# A nanobody against the charged face of a YlxP-like protein

The target is a YlxP-like protein, and the sequence used here may be one domain of it. The binder is a nanobody, a single antibody domain that usually holds its target through three loops, CDR1 to CDR3.

Target sequence: MFIGIARFTLFLNDQPHSLKEKRSIVTKVREALKNRMQVSAAEVGLQDAWQRAAIGVACVSSDKKVAEKMLDEARRLVESFPQVEITEEERDVDAW

Starting nanobody: QVQLVESGGGLVQAGDSLRLSCAASGRTDSLLTAGWFRQALGKEREFVAVISRSGDIIYYTDSVKGRFTISRDNAKNTVYLQMNSLKPEDTAVYYCARSRRYSSSGLFEQDLYDYWGQGTQVTVSS

The predicted pose of the binder on its target:
Amino acid sequence: MFIGIARFTLFLNDQPHSLKEKRSIVTKVREALKNRMQVSAAEVGLQDAWQRAAIGVACVSSDKKVAEKMLDEARRLVESFPQVEITEEERDVDAW
Amino acid sequence: QVQLVESGGGLVQAGDSLRLSCAASGRTDSLLTAGWFRQALGKEREFVAVISRSGDIIYYTDSVKGRFTISRDNAKNTVYLQMNSLKPEDTAVYYCARSRRYSSSGLFEQDLYDYWGQGTQVTVSS
């Protein structure tokens, strides 16, 4: 089987003025990933930053290219949110 | 392990074109960023061009804009550099570089890139 993982570092374009405002945006992205993708998704860093967040995703598949496409689709879903920009990404697709 | 093999270099005259290829093998499915760098004799290695995995993000160094085109074929795990209107100043060893990372601020920096080819010589005579 294959494991796909990715970490997306987000910049929040509208300059949230509080951690509460930031958390609302991040929650929408995380829930969209969980509800519309076959991935596990969590906030994994930068919890104390007002304009940045880090979201991790993970998926499993029997097919290496399917895992790769799931990560590509996850990136595209995150990019569909106008309030965020992906400034960094790191990923790995590996056999288990 | 990822291995990168450049090809397509050579000796040409000013005004000629060359197409460089960089084939990746091994664990290529996690590669996000691809770039070309070059090093002229006695100079530091410098950024030439970069392309993201999707192909939506492309940058060139100013001296090659309008003459060079970077492209990729993800099915073949190959990145290309089409070099048109070559000048003697383009003479260098050209290096393919790949990364498992994307960083919007780090695209031009050698430190972003985890894997490097051996280089291919491009020589442009006047």

Residues are numbered sequentially along each chain, so the nanobody's numbers don't follow an antibody scheme.

The site combines a helix and a strand. The helix offers K64, K65, E68, D72 and R75. The strand runs from I86 through T87, E88, E89, E90, R91, D92 and V93 to D94. Acidic residues dominate, with a few basic ones among them, so the placement of charge should matter.

In the starting model, CDR1 of the nanobody reached both elements: R27 paired with D92 and D94, D29 with K64, while S30 and L32 rested on the strand. R53 in CDR2 paired with E68 and D72 on the helix. CDR3 ran along the strand through R100, R101, Y102 and S104.

Every structure and every outcome below was computed, not measured at the bench. Each mutant was compared with the current lead, the best design up to that point, which at first was the starting nanobody.

## 1. T to V at position 33

The first mutation swapped a polar side chain for a similarly sized greasy one. T33 sits in CDR1 but had no steady contact with the target.

Should T to V at position 33 be adopted, the target is predicted to be held more tightly. V33 made no steady contact either. The one new feature was elsewhere: the binder's Y102 now also lay against the target's E89. How position 33 might bring that about is not something the contacts explain. V33 was carried forward.

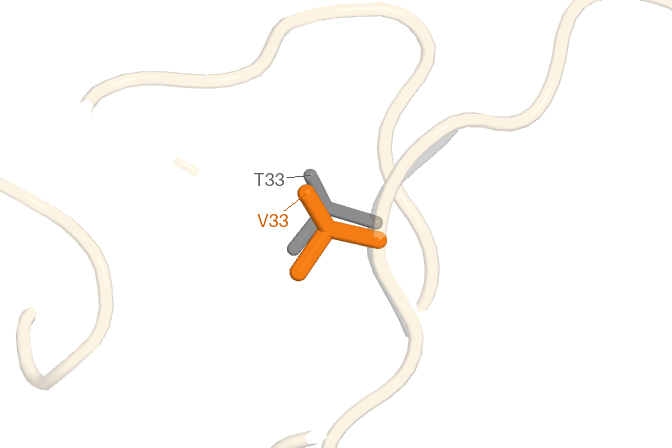
Close-up of T to V at position 33, with the old side chain in gray and the new one in orange; target residues are blue in these views, but none is close enough to be drawn here. Only one of the repeated predictions is pictured each time, with dashes for its possible hydrogen bonds; the text goes by what most predictions agree on, which may be fewer bonds.

## 2. R to P at position 53, Y to A at position 102

This mutant changed two loops. In CDR2, R53 formed salt bridges with the target's E68 and D72, though it also sat near the like-charged R91. In CDR3, Y102 lay against T87, E88 and E89, and its backbone hydrogen-bonded to the backbone of E89.

With both mutations, the predicted hold of the binder on the target loosens greatly. The model no longer gave a trustworthy placement for the complex, so there are no new contacts to read. Proline cannot form salt bridges and alanine has no aromatic ring, so either loss may have contributed; the pair doesn't separate them. The current lead stayed as it was.

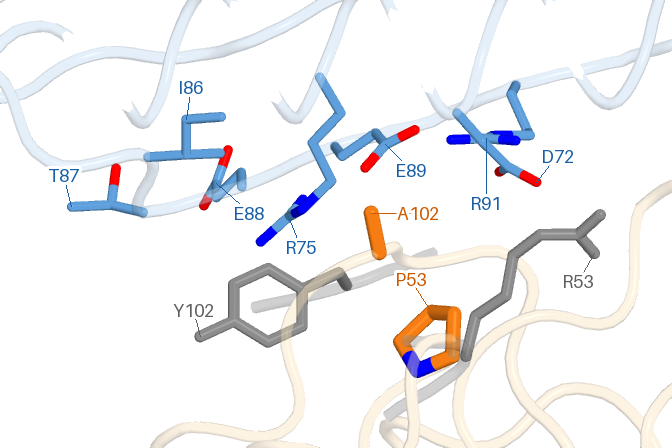
Close-up of R to P at position 53 and Y to A at position 102, laid onto the earlier design's pose, with target residues including D72, T87, E88 and E89.

## 3. D to M at position 29, S to Q at position 104

D29, in CDR1, touched K64 and E68 on the target's helix. It made a salt bridge with K64, while its negative charge sat close to that of E68. S104, in CDR3, joined its backbone to that of T87.

Predicted outcome for this pair: a large loss of affinity. The complex could not be modelled with confidence. Methionine carries no charge, so it could not have kept the salt bridge with K64, which is a likely part of the problem. What glutamine did at position 104 can't be told from this mutant. Neither mutation was kept.

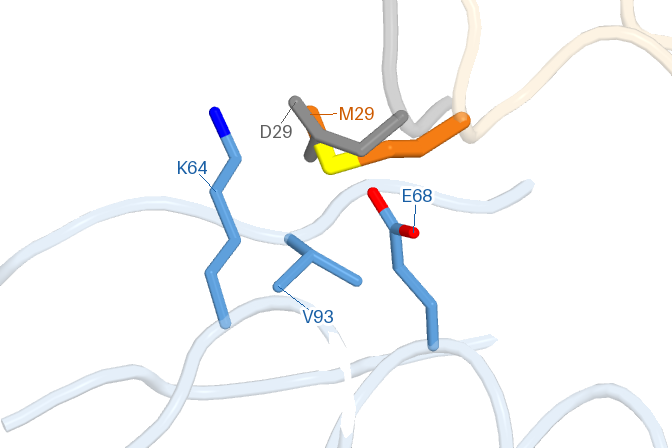
Close-up of D to M at position 29, with the target's K64, E68 and V93.

## 4. R to Q at position 100

R100 is a CDR3 residue. In the current lead it made only light contact with the target's E89, E90, R91 and D92.

Should R to Q at position 100 be adopted, the target is predicted to be held much more weakly. No reliable arrangement of the two proteins emerged. Glutamine is polar but uncharged, so the probable cost was a positive charge in a neighborhood rich in acids, even though the arginine's direct contacts looked slight. R100 remained.

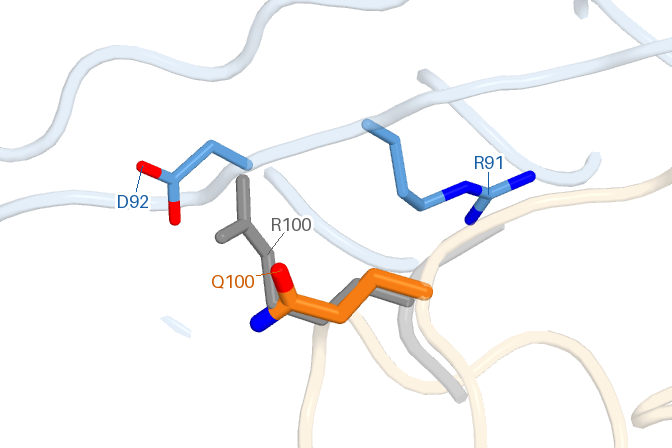
Close-up of R to Q at position 100, laid onto the earlier design's pose, with the target's R91 and D92.

## 5. D to F at position 29

This mutant returned to D29, alone this time. The aspartate still touched K64 and E68, with its salt bridge to K64 and its awkward closeness to E68.

With F at position 29, the predicted hold of the binder on the target loosens greatly. Again the model could not settle on a pose. Phenylalanine brings bulk and an aromatic ring but no charge to offer K64, and that missing charge probably hurt. D29 stayed in the current lead.

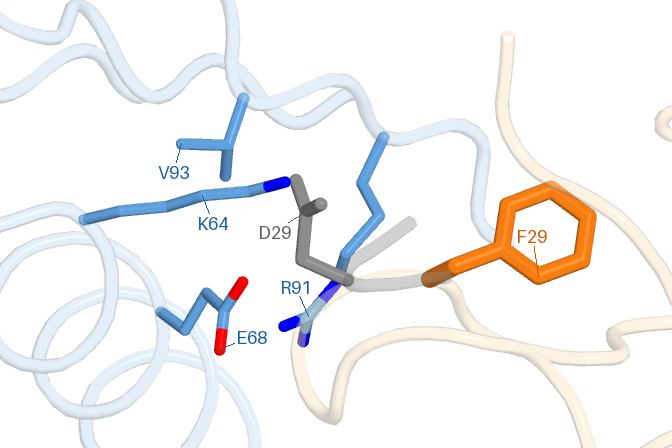
Close-up of D to F at position 29, with the target's K64, E68, R91 and V93.

## 6. R to K at position 27, D to E at position 29

Both CDR1 mutations preserved the sign of the charge. R27 made salt bridges with the target's D92 and D94. D29 touched K64 and E68 and paired with K64.

Predicted outcome for R to K at position 27 with D to E at position 29: a gain of affinity. K27 kept its salt bridges with D92 and D94. E29 kept its bridge to K64, reached V93 as well, and no longer showed the close like charge with E68. Elsewhere, R53 now lay against E68, and R100 hydrogen-bonded to the backbone of R91 through both its backbone and its side chain. Glutamate's extra length may explain the added reach, but the two mutations were not tested apart. Both joined the current lead.

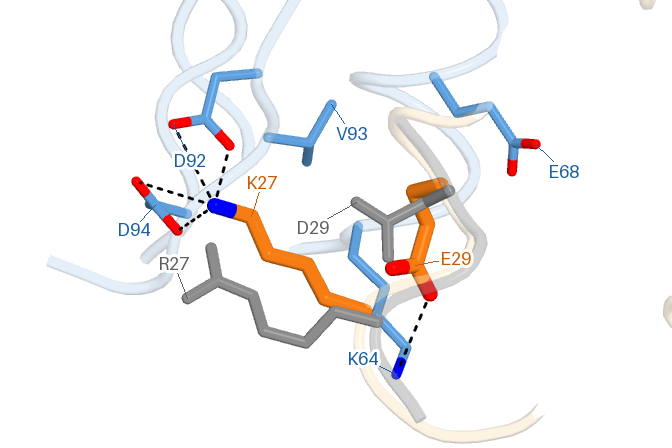
Close-up of R to K at position 27 and D to E at position 29, with the target's K64, E68, D92, V93 and D94.

## 7. S to A at position 30

S30, also in CDR1, lay against R91 on the target's strand. Its side chain hydrogen-bonded to D92 and to the backbone of V93.

Should S to A at position 30 be adopted, the target is predicted to be held much more weakly. The modelled complex lost its confident placement. Alanine cannot make the side-chain hydrogen bonds that serine made, which may account for the loss in this version of the nanobody. S30 was retained.

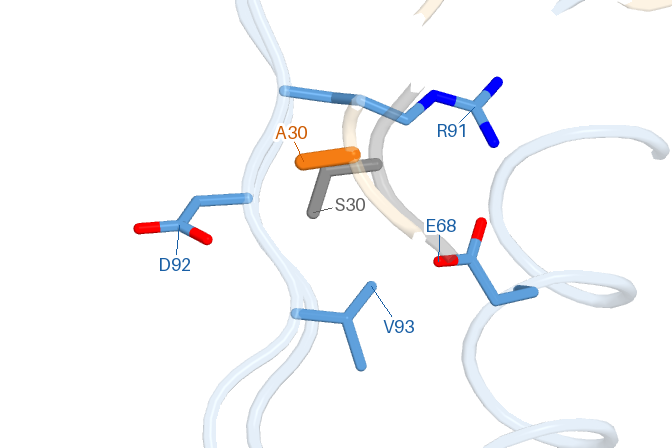
Close-up of S to A at position 30, with the target's E68, R91, D92 and V93.

## 8. Y to K at position 102

Y102 was still lying against T87, E88 and E89, with its backbone bonded to that of E89. This mutation replaced the ring with a flexible, positively charged chain.

With K at position 102, the predicted hold of the binder on the target loosens greatly, and no dependable pose was found. Lysine might have been expected to suit the acidic E88 and E89. Its charge evidently didn't make up for what was lost, probably the tyrosine's broad aromatic surface. Y102 stayed.

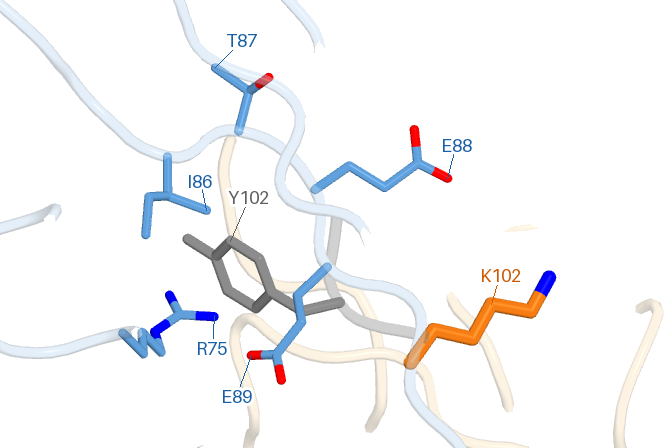
Close-up of Y to K at position 102, with the target's R75, I86, T87, E88 and E89.

## 9. S to A at position 30, E to S at position 109

Position 30 came up again, now with a partner. S30 had the same contacts as before: R91, D92 and the backbone of V93. E109, in CDR3, had no steady contact with the target.

Predicted outcome for the pair: a gain of affinity. A30 lay against R91 and D92 without the serine's hydrogen bonds, and S109 touched nothing steadily. Since alanine alone had fared badly, the result depends on the combination. Removing a negative charge from a binder that faces so many acids may have helped, but the contacts don't show it. Both mutations entered the current lead.

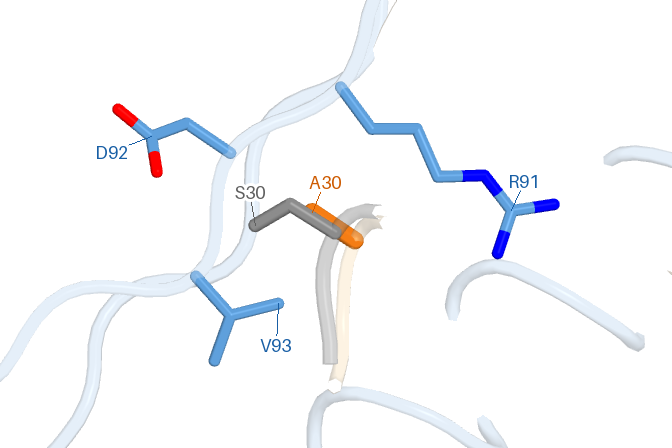
Close-up of S to A at position 30, with the target's R91, D92 and V93.

## 10. K to R at position 27, A to S at position 30

This mutant put back the starting residues at two CDR1 positions. K27 held D92 and D94 through salt bridges, and A30 lay against R91 and D92.

Should both mutations be adopted, the target is predicted to be held more weakly. Yet the contacts at these positions were unchanged: R27 made the same salt bridges, and S30 rested on the same residues. The listed contacts therefore don't explain the drop, and the pair doesn't show which reversal mattered. K27 and A30 were kept.

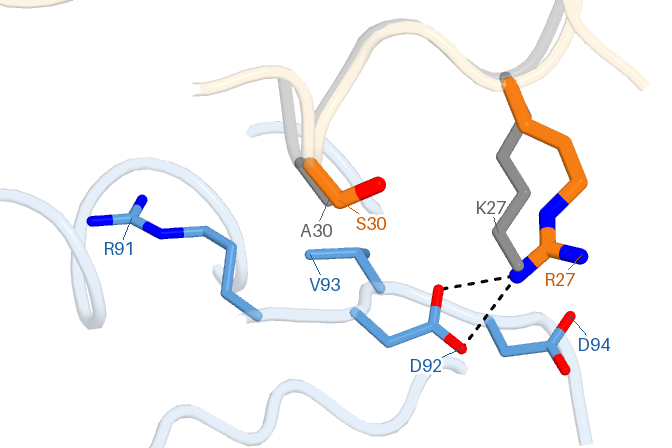
Close-up of K to R at position 27 and A to S at position 30, with the target's R91, D92, V93 and D94.

## 11. A to Y at position 30, R to N at position 101

A30 lay against R91 and D92 on the target. R101, in CDR3, lay against E90.

With these mutations, the predicted hold of the binder on the target loosens greatly. The two proteins could not be docked together confidently in the model. Tyrosine is far bulkier than alanine, and asparagine lacks the positive charge that arginine held beside E90. Either change could be to blame. The current lead was unchanged.

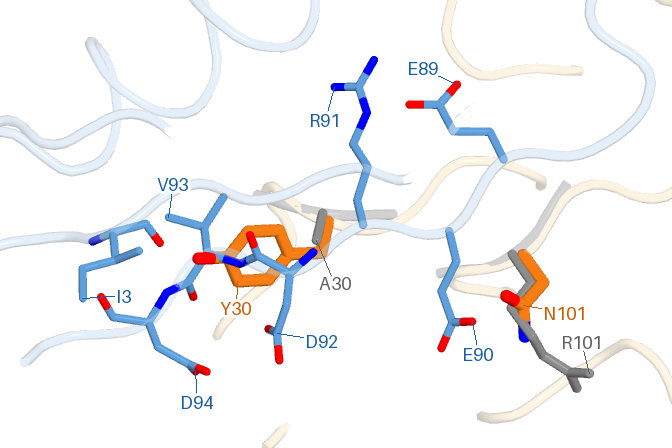
Close-up of A to Y at position 30 and R to N at position 101, laid onto the earlier design's pose, with target residues including E90, R91, D92 and V93.

## 12. E to R at position 29, R to L at position 101

E29 touched K64, E68 and V93 and formed a salt bridge with K64. R101 still lay against E90.

Predicted outcome for the pair: a large loss of affinity. Confidence in the pose disappeared. Arginine at position 29 would set a positive charge against the positive K64, a likely source of repulsion, while leucine removed the charge beside E90. The two effects can't be told apart here. E29 and R101 stayed.

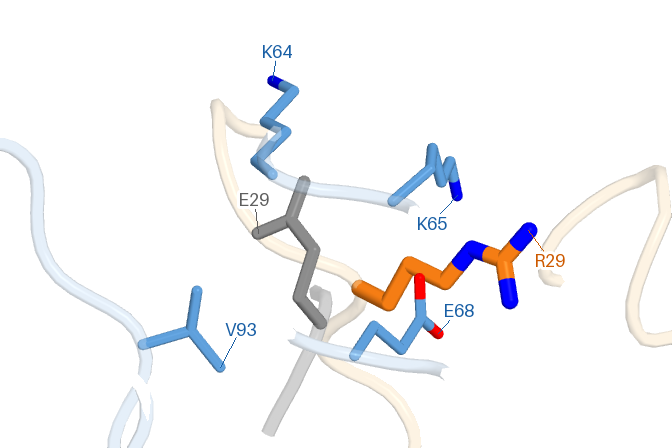
Close-up of E to R at position 29, laid onto the earlier design's pose, with the target's K64, K65, E68 and V93.

## 13. S to L at position 103, S to N at position 104

These neighbors sit in CDR3. S103 only grazed T87 and E88 on the target, while the backbone of S104 hydrogen-bonded to that of T87.

Should both mutations be adopted, the target is predicted to be held much more weakly. No convincing pose was recovered. Both new side chains are larger than serine, so crowding beside the strand is a possible cause, though not one the contacts can confirm. Both serines remained.

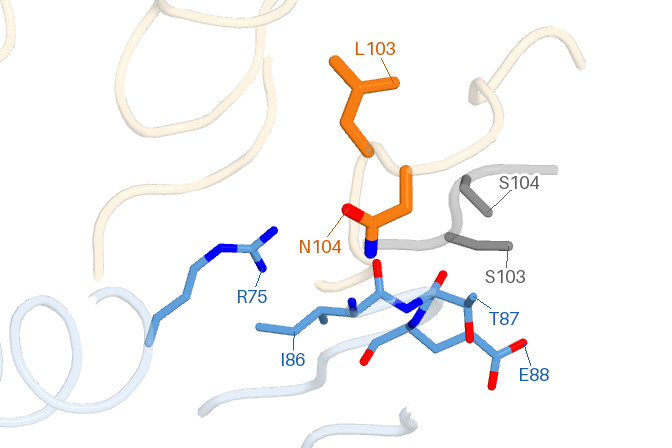
Close-up of S to L at position 103 and S to N at position 104, laid onto the earlier design's pose, with the target's R75, I86, T87 and E88.

## 14. A to S at position 30, Y to W at position 102

A30 rested on R91 and D92. Y102 lay against T87 and E88, its backbone joined to that of E89. Tryptophan would keep an aromatic side chain there, but a larger one.

With S at position 30 and W at position 102, the predicted hold of the binder on the target loosens greatly. This time the contacts could be read. W102 kept those of the tyrosine and added I86, while the side chain of S30 hydrogen-bonded to D92 and to the backbone of V93. Elsewhere, R100 lost a salt bridge with D92. That loss may be part of the answer, but it hardly seems enough for so large a drop. A30 and Y102 were kept.

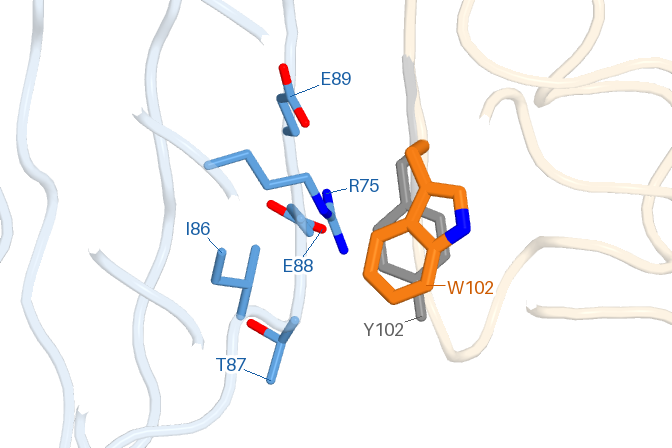
Close-up of Y to W at position 102, with the target's R75, I86, T87, E88 and E89.

## 15. S to E at position 103

S103 was tested by itself here. It made only slight contact with T87 and E88.

Predicted outcome for S to E at position 103: a large loss of affinity. The model again lacked a confident pose. Glutamate brings a negative charge close to the target's own E88, so repulsion is a reasonable inference. S103 stayed in the current lead.

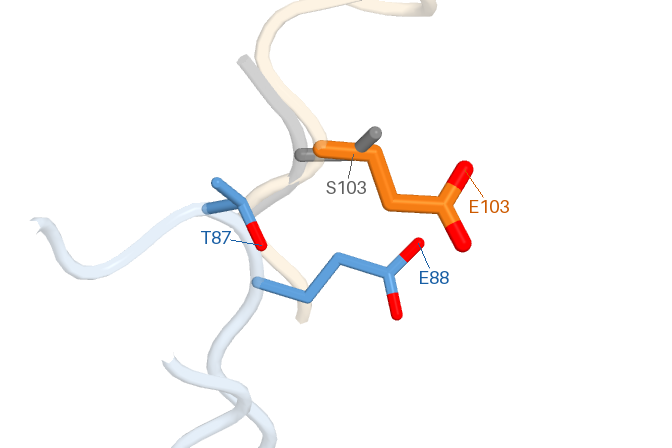
Close-up of S to E at position 103, laid onto the earlier design's pose, with the target's T87 and E88.

## 16. R to K at position 53, G to E at position 106

In CDR2, R53 lay against E68 and D72 and formed salt bridges with them, still close to the like-charged R91. G106, in CDR3, had no steady contact with the target.

Should both mutations be adopted, the target is predicted to be held more tightly. K53 reproduced the arginine's contacts, including the nearness to R91, and E106 touched nothing steadily. Lysine evidently can do arginine's job at position 53, but the contacts don't show where the gain came from. Both mutations were carried forward.

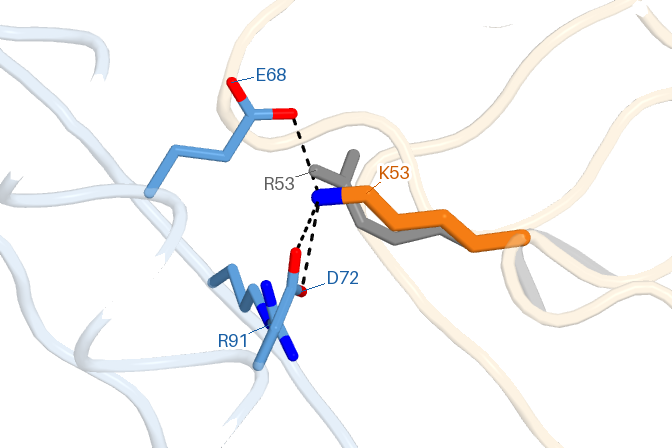
Close-up of R to K at position 53, with the target's E68, D72 and R91.

## 17. L to P at position 32, Y to H at position 102

L32, in CDR1, lay against E89 and R91. Y102 lay against T87 and E88, with its backbone bonded to that of E89.

With both mutations, the predicted hold of the binder on the target loosens greatly, and the pose could not be trusted. Proline restricts the backbone and may have disturbed the loop. Histidine offers a smaller ring than tyrosine. Which change did more is unknown. L32 and Y102 remained.

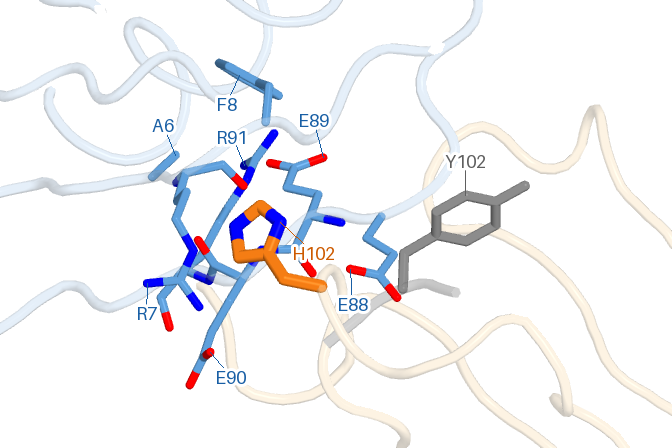
Close-up of Y to H at position 102, laid onto the earlier design's pose, with target residues including E88, E89, E90 and R91.

## 18. A to R at position 30, S to Y at position 104

A30 lay against R91 and D92, and the backbone of S104 was bonded to that of T87.

Predicted outcome for the pair: a large loss of affinity. The complex had no confident placement. Arginine at position 30 would bring bulk and a positive charge near the target's R91, and tyrosine is much larger than serine, so either could have disrupted the fit. Neither mutation was adopted.

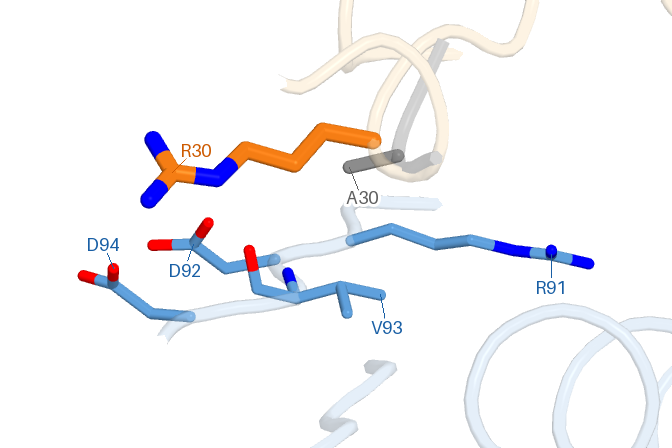
Close-up of A to R at position 30, laid onto the earlier design's pose, with the target's R91, D92, V93 and D94.

## The overall best design

The best design was the mutant from trial 16. Relative to the starting nanobody it carries K27, E29, A30, V33, K53, E106 and S109, and its predicted affinity is far better.

Final nanobody: QVQLVESGGGLVQAGDSLRLSCAASGKTEALLVAGWFRQALGKEREFVAVISKSGDIIYYTDSVKGRFTISRDNAKNTVYLQMNSLKPEDTAVYYCARSRRYSSSELFSQDLYDYWGQGTQVTVSS

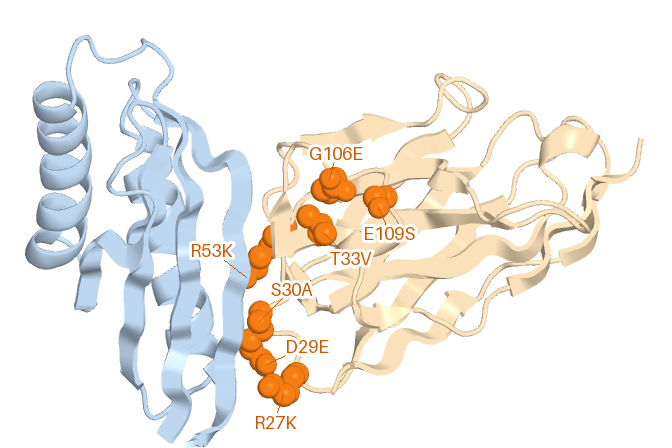
The whole final complex, with the target in pale blue, the binder in pale orange and the side chains that differ from the start shown as orange spheres.

## What this target wants from a binder

The predictions favor matching charge to each part of the site. Position 27 needs a positive side chain for the target's D92 and D94; lysine and arginine both make those salt bridges, and lysine was in the better designs. Position 53 needs one for E68 and D72, and lysine serves well. Position 29 needs the opposite: an acid facing K64, with glutamate in the best design. Phenylalanine failed there alone, and methionine and arginine failed in pairs.

Along the acidic strand, the predictions favor arginine at position 100, where even glutamine was costly alone. Arginine beside E90 at position 101 also looks worth keeping, though its replacements were only tested in pairs. Tyrosine is the best choice seen at position 102. Lysine failed there alone; alanine, tryptophan and histidine failed alongside other mutations.

Small residues suit positions 30, 103 and 104. At 30, alanine works in the best design but failed alone in an earlier one, so its value depends on the rest of the nanobody. At 103, glutamate failed alone. At 104, where the backbone meets T87, every larger replacement failed, but always with a partner. Leucine at position 32 is worth keeping, with the same caution.

What to avoid is an acid beside E88, a positive charge facing K64, and the loss of positive charge near the acidic residues. Some gains also came with mutations that touch nothing on the target, at positions 33, 106 and 109, and the contacts leave those unexplained.